Substitutions in a nanobody against an RNA-binding S4 domain-containing protein

Target, an RNA-binding S4 domain-containing protein (the chain shown may be one domain of it): MTNSAPIDDISIGGEVIRLGQFLKFAGLLDSGGDAKEVIIDGYVTVNGEVDRRRGRQLRDGDLVTFEGRTVRVRP
Starting nanobody, 121 residues: QVQLQESGGGLVQAGGSLRLSCAASGRTSSIGSMGWFRQAPGKEREFVAAISLFGGRANYADSVKGRFTISRDNAKNTVYLQMNSLKPEDTAVYYCAAHDRYGGNGDYDYWGQGTQVTVSS

Here is the predicted structure of the unmutated complex.
Amino acid sequence: MTNSAPIDDISIGGEVIRLGQFLKFAGLLDSGGDAKEVIIDGYVTVNGEVDRRRGRQLRDGDLVTFEGRTVRVRP
Amino acid sequence: QVQLQESGGGLVQAGGSLRLSCAASGRTSSIGSMGWFRQAPGKEREFVAAISLFGGRANYADSVKGRFTISRDNAKNTVYLQMNSLKPEDTAVYYCAAHDRYGGNGDYDYWGQGTQVTVSS
């Protein structure tokens, strides 16, 4: 039974992106949104675990979840 | 705890329009997003649309893009699904669902009882 939105793949055009940049890049957060606030407050998970570091490096295969939407990092 | 109540389902002719509403009550401050899933007879439940309550960003299943629009009224803790250009294939029970912002894996945690939408040809 489906309980979640589909996971979308997002190409970052490279090997690494920081979590704070990725939230806006992937469209998980509006361009005017405060990525630092939502990350530090614990609303973002990486690979199912809360990550409070906006500088967390994301690489191919990482799953980022924010407010019911999960996206997968791709090169 | 969060309770969700759908309304607005019914019978409509193909090509017609219908607007669903979902009102949230209870501990609504924990809700990160609200959306809609649907289940047709004999099929698996599928995602339809959702809107982030933290920024208002919406996402849609490919099968409904351009025809359905999700919107929100934060003052009423309510989301709406405007369904245009309805097709018989849209016939299903539509479930409102809400994601707890502290949930770790993207699952929707709270579910309504569902409202029937029937699109006749």

The binding effects described here come from computation, as do the structures; none has been measured at the bench. Residues are numbered sequentially along each chain as shown, not by an antibody numbering scheme.

The site on the target is built mostly from loops and strand edges. One part is the flexible-looking N-terminal stretch, Met1 to Pro6. Another is the turn around Glu67 and Gly68, with the strand residues Phe66 and Thr65 just before it. A third is the loop holding Tyr43 and Thr45, and Asp30 lies at the rim. Glu67 and Asp30 bring negative charge, Phe66 and Tyr43 bring aromatic surface, and Gly68 has no side chain, so it offers only backbone.

In the starting model, the nanobody's framework covers the target's N-terminal stretch: Phe37 lies against Thr2, Asn3 and Ser4, Phe47 against Ala5 and Pro6, and Trp111 against Asn3, while Arg45 touches Met1 and hydrogen-bonds to Thr2 and Asn3. Glu67 is the busiest target residue. The side chains of Ser33 (CDR1) and Ser52 (CDR2) hydrogen-bond to it, Phe54 (CDR2) and His99 (CDR3) rest against it, and Arg101 (CDR3) forms a salt bridge with it. Further along CDR3, Tyr102 meets the target's Tyr43, Gly104 hydrogen-bonds through its backbone to Thr45, and Tyr108 pairs backbone to backbone with Asn3.

The first mutant carries Y108S, near the end of CDR3. Its predicted effect is strongly negative, and the working design stays as it is. Tyr108 starts with a backbone-to-backbone hydrogen bond to the target's Asn3; for Ser108 the modelling gives no placement it can trust, so there are no new contacts to read. Serine has the same backbone, so the loss probably comes from removing the large aromatic side chain, though the contacts do not show how.

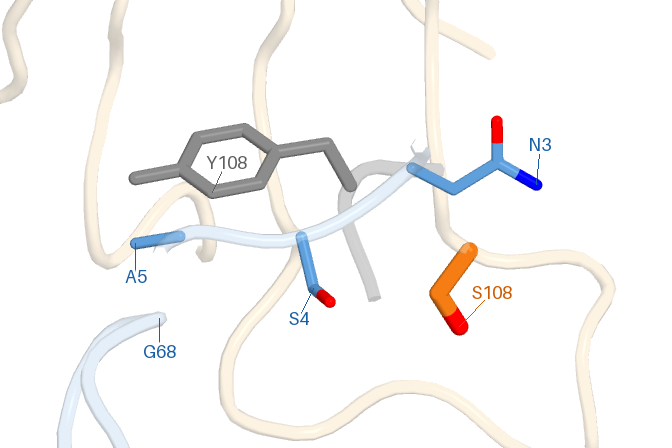
Y108S, with the old side chain in gray, the new one in orange and target residues Asn3, Ser4, Ala5 and Gly68 in blue, the mutant being laid onto the earlier design's pose. The close-ups each come from a single predicted structure, whose polar contacts are dashed; some don't hold up in repeat predictions, and the text doesn't count them.

The next substitution, G106F, puts a large aromatic ring in the middle of CDR3. This mutant is predicted to bind worse, and it is not carried forward. Gly106 only grazes its surroundings, which include the target's Asn3, Thr65, Gly68 and Thr70. Phe106 does settle against Thr70, and no other contact is recorded as lost. The listed contacts therefore leave the result unexplained; crowding by the bulky ring is one possibility.

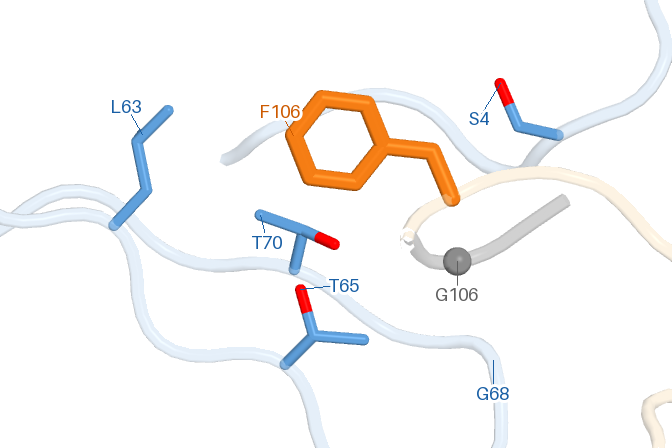
G106F beside target residues Ser4, Leu63, Thr65, Gly68 and Thr70.

G104L changes another CDR3 glycine, this one facing the target's Thr45. Predicted binding is improved, and the substitution joins the working design. Gly104 offers only a backbone hydrogen bond to Thr45, whereas Leu104 lays a nonpolar side chain against that residue. Elsewhere, the backbone of Leu53 gains a hydrogen bond to Glu67 and Phe54 reaches the target's Tyr43, while the salt bridge between Arg101 and Glu67 disappears. The added nonpolar contact at Thr45 is a likely contributor, and the gain comes despite the lost salt bridge.

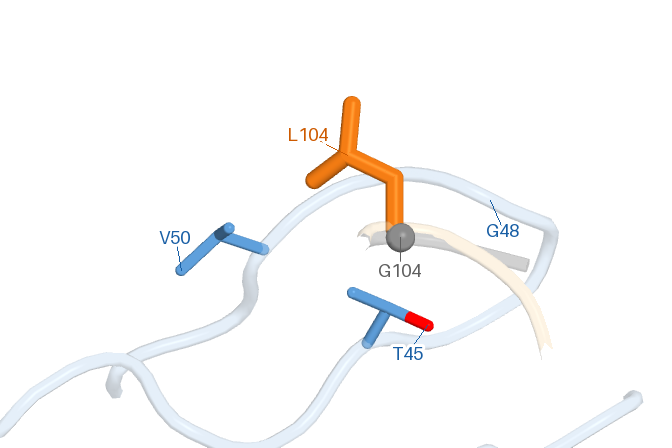
G104L beside target residues Thr45, Gly48 and Val50.

With Leu104 in place, N105Q lengthens the neighboring side chain by one carbon while keeping its amide. Predicted binding is essentially unchanged, and Asn105 is kept. The old residue makes only slight contact with the target's Thr65, and Gln105 adds no more than a light touch on Gly68. Around it, Ser33 gains a hydrogen bond to the Glu67 side chain, while Ser52 loses contact with Glu67 and Tyr108 with Gly68. A small change in a side chain that does little at the interface fits a neutral result.

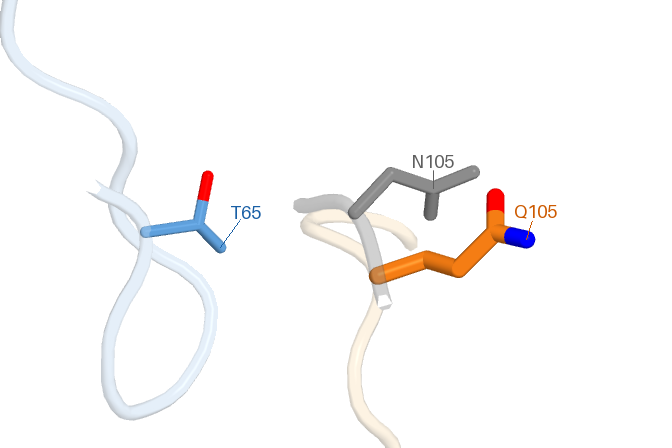
N105Q beside target residue Thr65.

Y108E returns to the tyrosine near the end of CDR3, replacing it with an acidic side chain. The mutant is predicted to bind far more weakly, and the working design keeps Tyr108. In that design the tyrosine pairs with the backbone of Asn3 and also rests against Gly68. For Glu108, again, no dependable placement emerges. Glutamate brings a negative charge and no ring, and either could matter; this mutant alone cannot separate them.

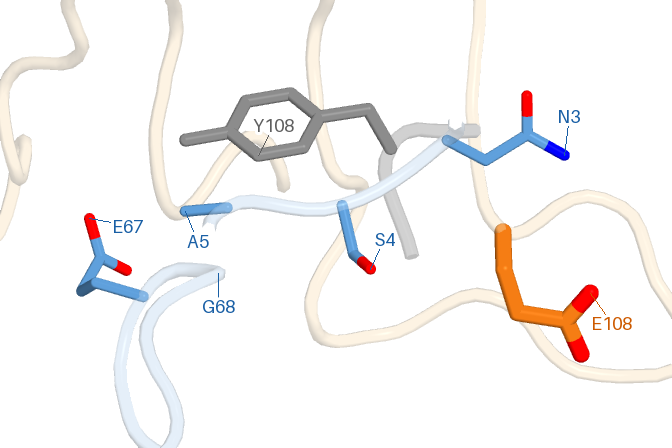
Y108E beside target residues Asn3, Ser4, Ala5, Glu67 and Gly68, with the mutant laid onto the earlier design's pose.

Y108N tests the same position with a polar, uncharged side chain. The modelled interaction gets much weaker here too, and the tyrosine stays. The contacts at stake are the same, to Asn3 and Gly68, and Asn108 has no reliable modelled position either. Because serine and asparagine fail in the predictions without any charge, the negative charge of glutamate is not needed to explain the pattern. What all three replacements lack is the aromatic ring, which is the simplest inference for the cause.

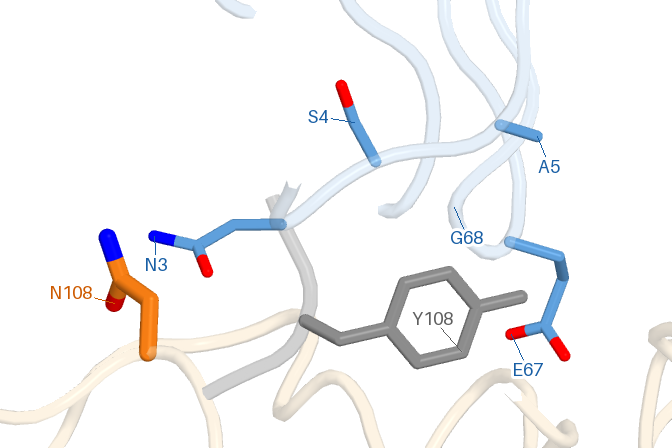
Y108N beside target residues Asn3, Ser4, Ala5, Glu67 and Gly68, with the mutant laid onto the earlier design's pose.

G55L moves to CDR2, where a glycine lies near the target's Asp30. The predicted effect is negative, and Gly55 is retained. Leu55 finds nonpolar contact with the target's Leu29, and Arg57 gains a salt bridge with Asp30. Against that, Phe54 loses its contacts with Tyr43 and Glu67, and Leu104 loses its contact with Thr45. The likely reading is that the added bulk disturbs its neighbors, costing more than the new contacts return.

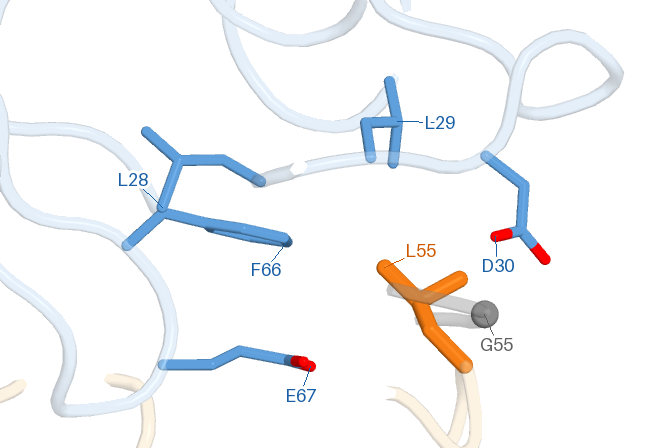
G55L beside target residues Leu28, Leu29, Asp30, Phe66 and Glu67.

G56F places a phenylalanine one residue further along CDR2. Predicted binding is sharply reduced, and Gly56 remains. The glycine passes close to the target's Gly27, Leu28, Leu29 and Asp30 without making much of any of them. Phe56 has no trustworthy modelled position, so its contacts cannot be compared. A large ring may simply not fit where a glycine runs so near the target, but that is an inference from size alone.

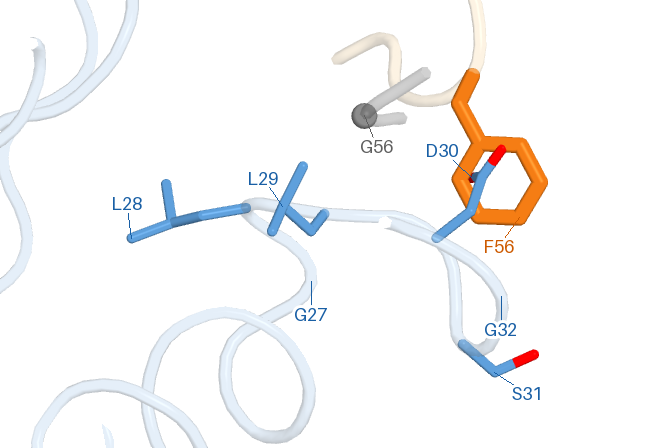
G56F beside target residues Gly27, Leu28, Leu29, Asp30, Ser31 and Gly32, with the mutant laid onto the earlier design's pose.

H99Y exchanges one aromatic side chain for a larger one at the start of CDR3, over the Glu67 turn. The mutant is predicted to bind much better, and Tyr99 enters the working design alongside Leu104. His99 rests against Glu67 and Gly68, and its side chain hydrogen-bonds to the backbone of Gly68. Tyr99 keeps both surface contacts but not that hydrogen bond, and away from the substitution Arg57 gains a salt bridge with Asp30. The larger ring may suit this surface better, though the contacts listed do not account for so large a gain.

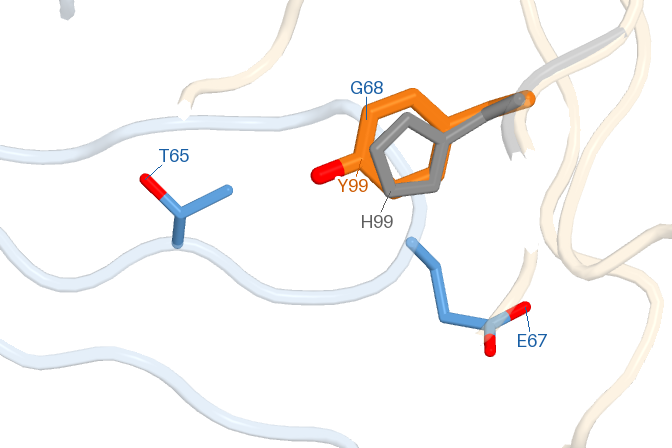
H99Y beside target residues Thr65, Glu67 and Gly68.

S33T, in CDR1, adds a single methyl group next to Glu67. This mutant is predicted to bind worse, so Ser33 stays. The serine side chain hydrogen-bonds to the backbone of Glu67 and lies against that residue. Thr33 keeps both interactions and adds hydrogen bonds, one from its backbone and one to the Glu67 side chain. The salt bridge between Arg57 and Asp30 is lost. More hydrogen bonds do not bring a better prediction here; the extra methyl may be poorly accommodated, but the local contacts do not show it.

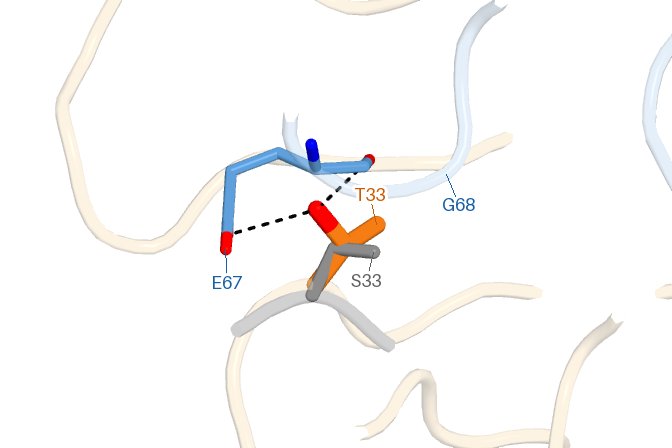
S33T beside target residues Glu67 and Gly68.

Y99R replaces the newly adopted tyrosine with a long, positively charged side chain. Its predicted effect is strongly negative, and Tyr99 is kept. Arg99 still lies against Glu67 and Gly68, while the salt bridge from Arg57 to Asp30 goes missing. A positive charge beside the negative Glu67 might look attractive, yet no salt bridge between them appears in the model. The likelier lesson is that charge does not replace an aromatic ring at this position.

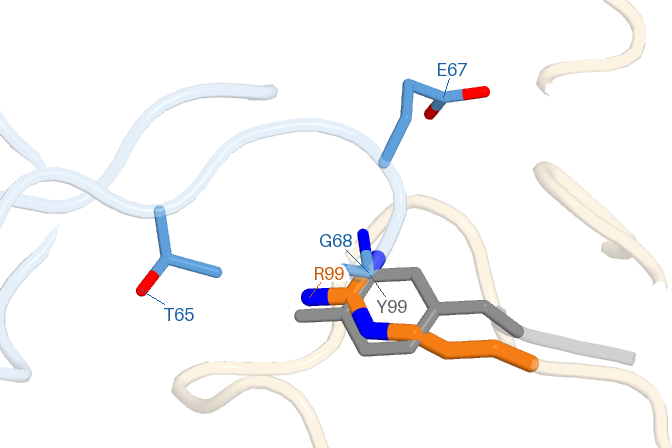
Y99R beside target residues Thr65, Glu67 and Gly68.

S52N, in CDR2, swaps a small hydroxyl side chain for a larger amide. The modelled interaction gets much weaker, and the working design retains Ser52. The serine both hydrogen-bonds to Glu67 and rests against it; Asn52 keeps the surface contact but loses the hydrogen bond. That lost bond to a charged residue is a plausible reason for the drop.

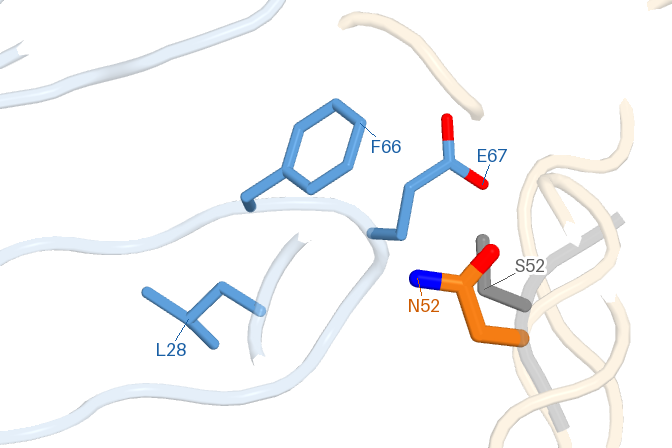
S52N beside target residues Leu28, Phe66 and Glu67.

L104W enlarges the nonpolar side chain facing Thr45. Predicted binding is reduced, and Leu104 stays. In the current model the leucine rests against Thr45 and its backbone hydrogen-bonds to the same residue. Trp104 preserves the backbone bond but shifts its side-chain contact to Gly48, and the salt bridge between Arg57 and Asp30 is lost. Tryptophan is probably larger than this spot can use well.

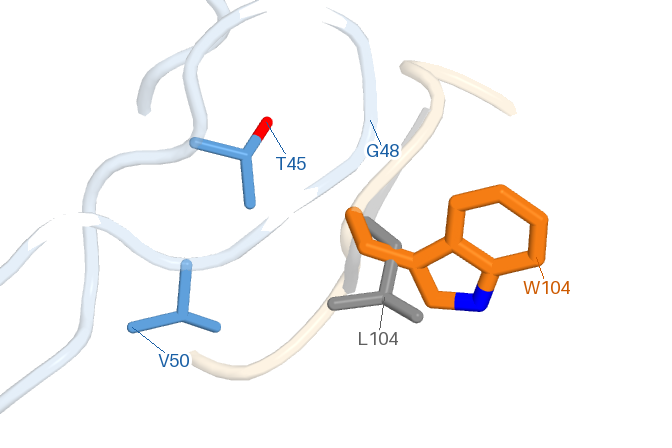
L104W beside target residues Thr45, Gly48 and Val50.

Y102M exchanges an aromatic side chain in CDR3 for a flexible nonpolar one. Predicted binding is about the same, and Tyr102 is kept. Both side chains lie against the target's Tyr43, and no other contact is recorded as changing. Methionine appears to fill the role of the ring well enough.

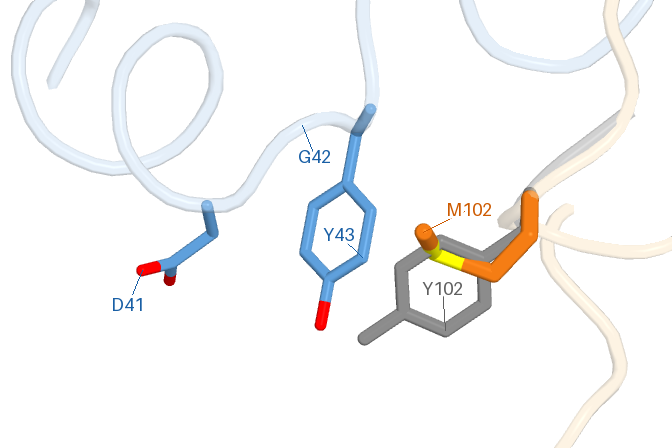
Y102M beside target residues Asp41, Gly42 and Tyr43.

Y102R puts a positive charge at the same place. Here again the prediction barely moves, and the design is left alone. Arg102 has no lasting contact with the target, so the one with Tyr43 is gone, as is the salt bridge between Arg57 and Asp30. With both missing and the outcome level, neither seems to count for much in the prediction.

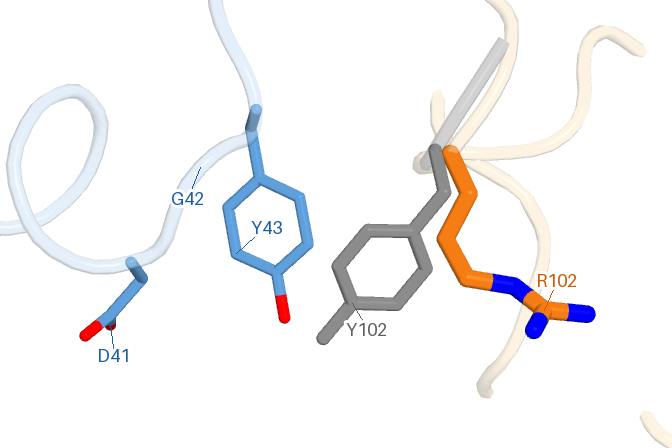
Y102R beside target residues Asp41, Gly42 and Tyr43.

Y99T, the last mutant, trims the tyrosine over the Glu67 turn to a small polar side chain. It is predicted to bind much more weakly, and it is not adopted. Thr99 loses the contact with Glu67 and only brushes Gly68. The salt bridge from Arg57 to Asp30 and the contact of Asp107 with Asn3 go as well. The loss of the broad aromatic surface is the most direct explanation.

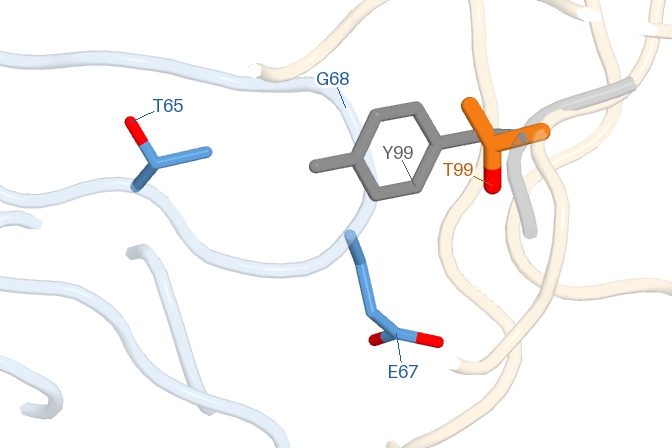
Y99T beside target residues Thr65, Glu67 and Gly68.

The overall best is therefore the working design with two substitutions, G104L and H99Y, and it is predicted to bind far better than the starting nanobody.

Final nanobody: QVQLQESGGGLVQAGGSLRLSCAASGRTSSIGSMGWFRQAPGKEREFVAAISLFGGRANYADSVKGRFTISRDNAKNTVYLQMNSLKPEDTAVYYCAAYDRYGLNGDYDYWGQGTQVTVSS

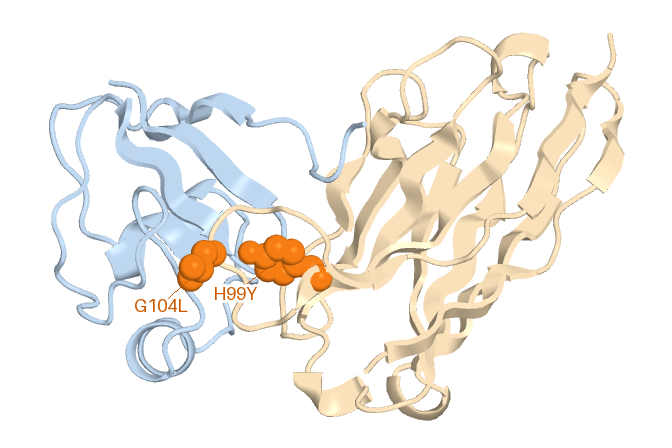
The whole final complex, with the target in pale blue, the nanobody in pale orange and the side chains that differ from the start, Leu104 and Tyr99, as orange spheres.

What the predictions favor against this target is a close fit around the Glu67 turn, supported by CDR3 contacts on either side. Position 99 calls for an aromatic side chain: tyrosine is preferred to histidine, and arginine and threonine both do far worse. Position 108 calls for tyrosine, since serine, glutamate and asparagine all fail badly in the models even though its hydrogen bond to Asn3 uses only backbone. Position 104, facing Thr45, favors a mid-sized nonpolar side chain, with leucine ahead of both glycine and tryptophan.

Beside Glu67, small hydroxyl side chains do best. Serine is preferred to threonine at position 33 and, by a wider margin, to asparagine at position 52. Bulk is best avoided at glycines 55, 56 and 106, although only large nonpolar replacements are tried there. Positions 102 and 105 look tolerant and could be varied for other purposes. The framework contacts with the target's N-terminal stretch, from Phe37, Arg45, Phe47 and Trp111, persist in the final model, but no substitution tests them.

Contact lists deserve caution as a guide. The salt bridge between Arg57 and Asp30 appears alongside the large predicted gain from H99Y, yet it also appears in the weaker G55L mutant, and its loss in Y102R costs nothing noticeable. The predictions favor shape and side-chain type at positions 99, 104 and 108 over simply adding hydrogen bonds or charge.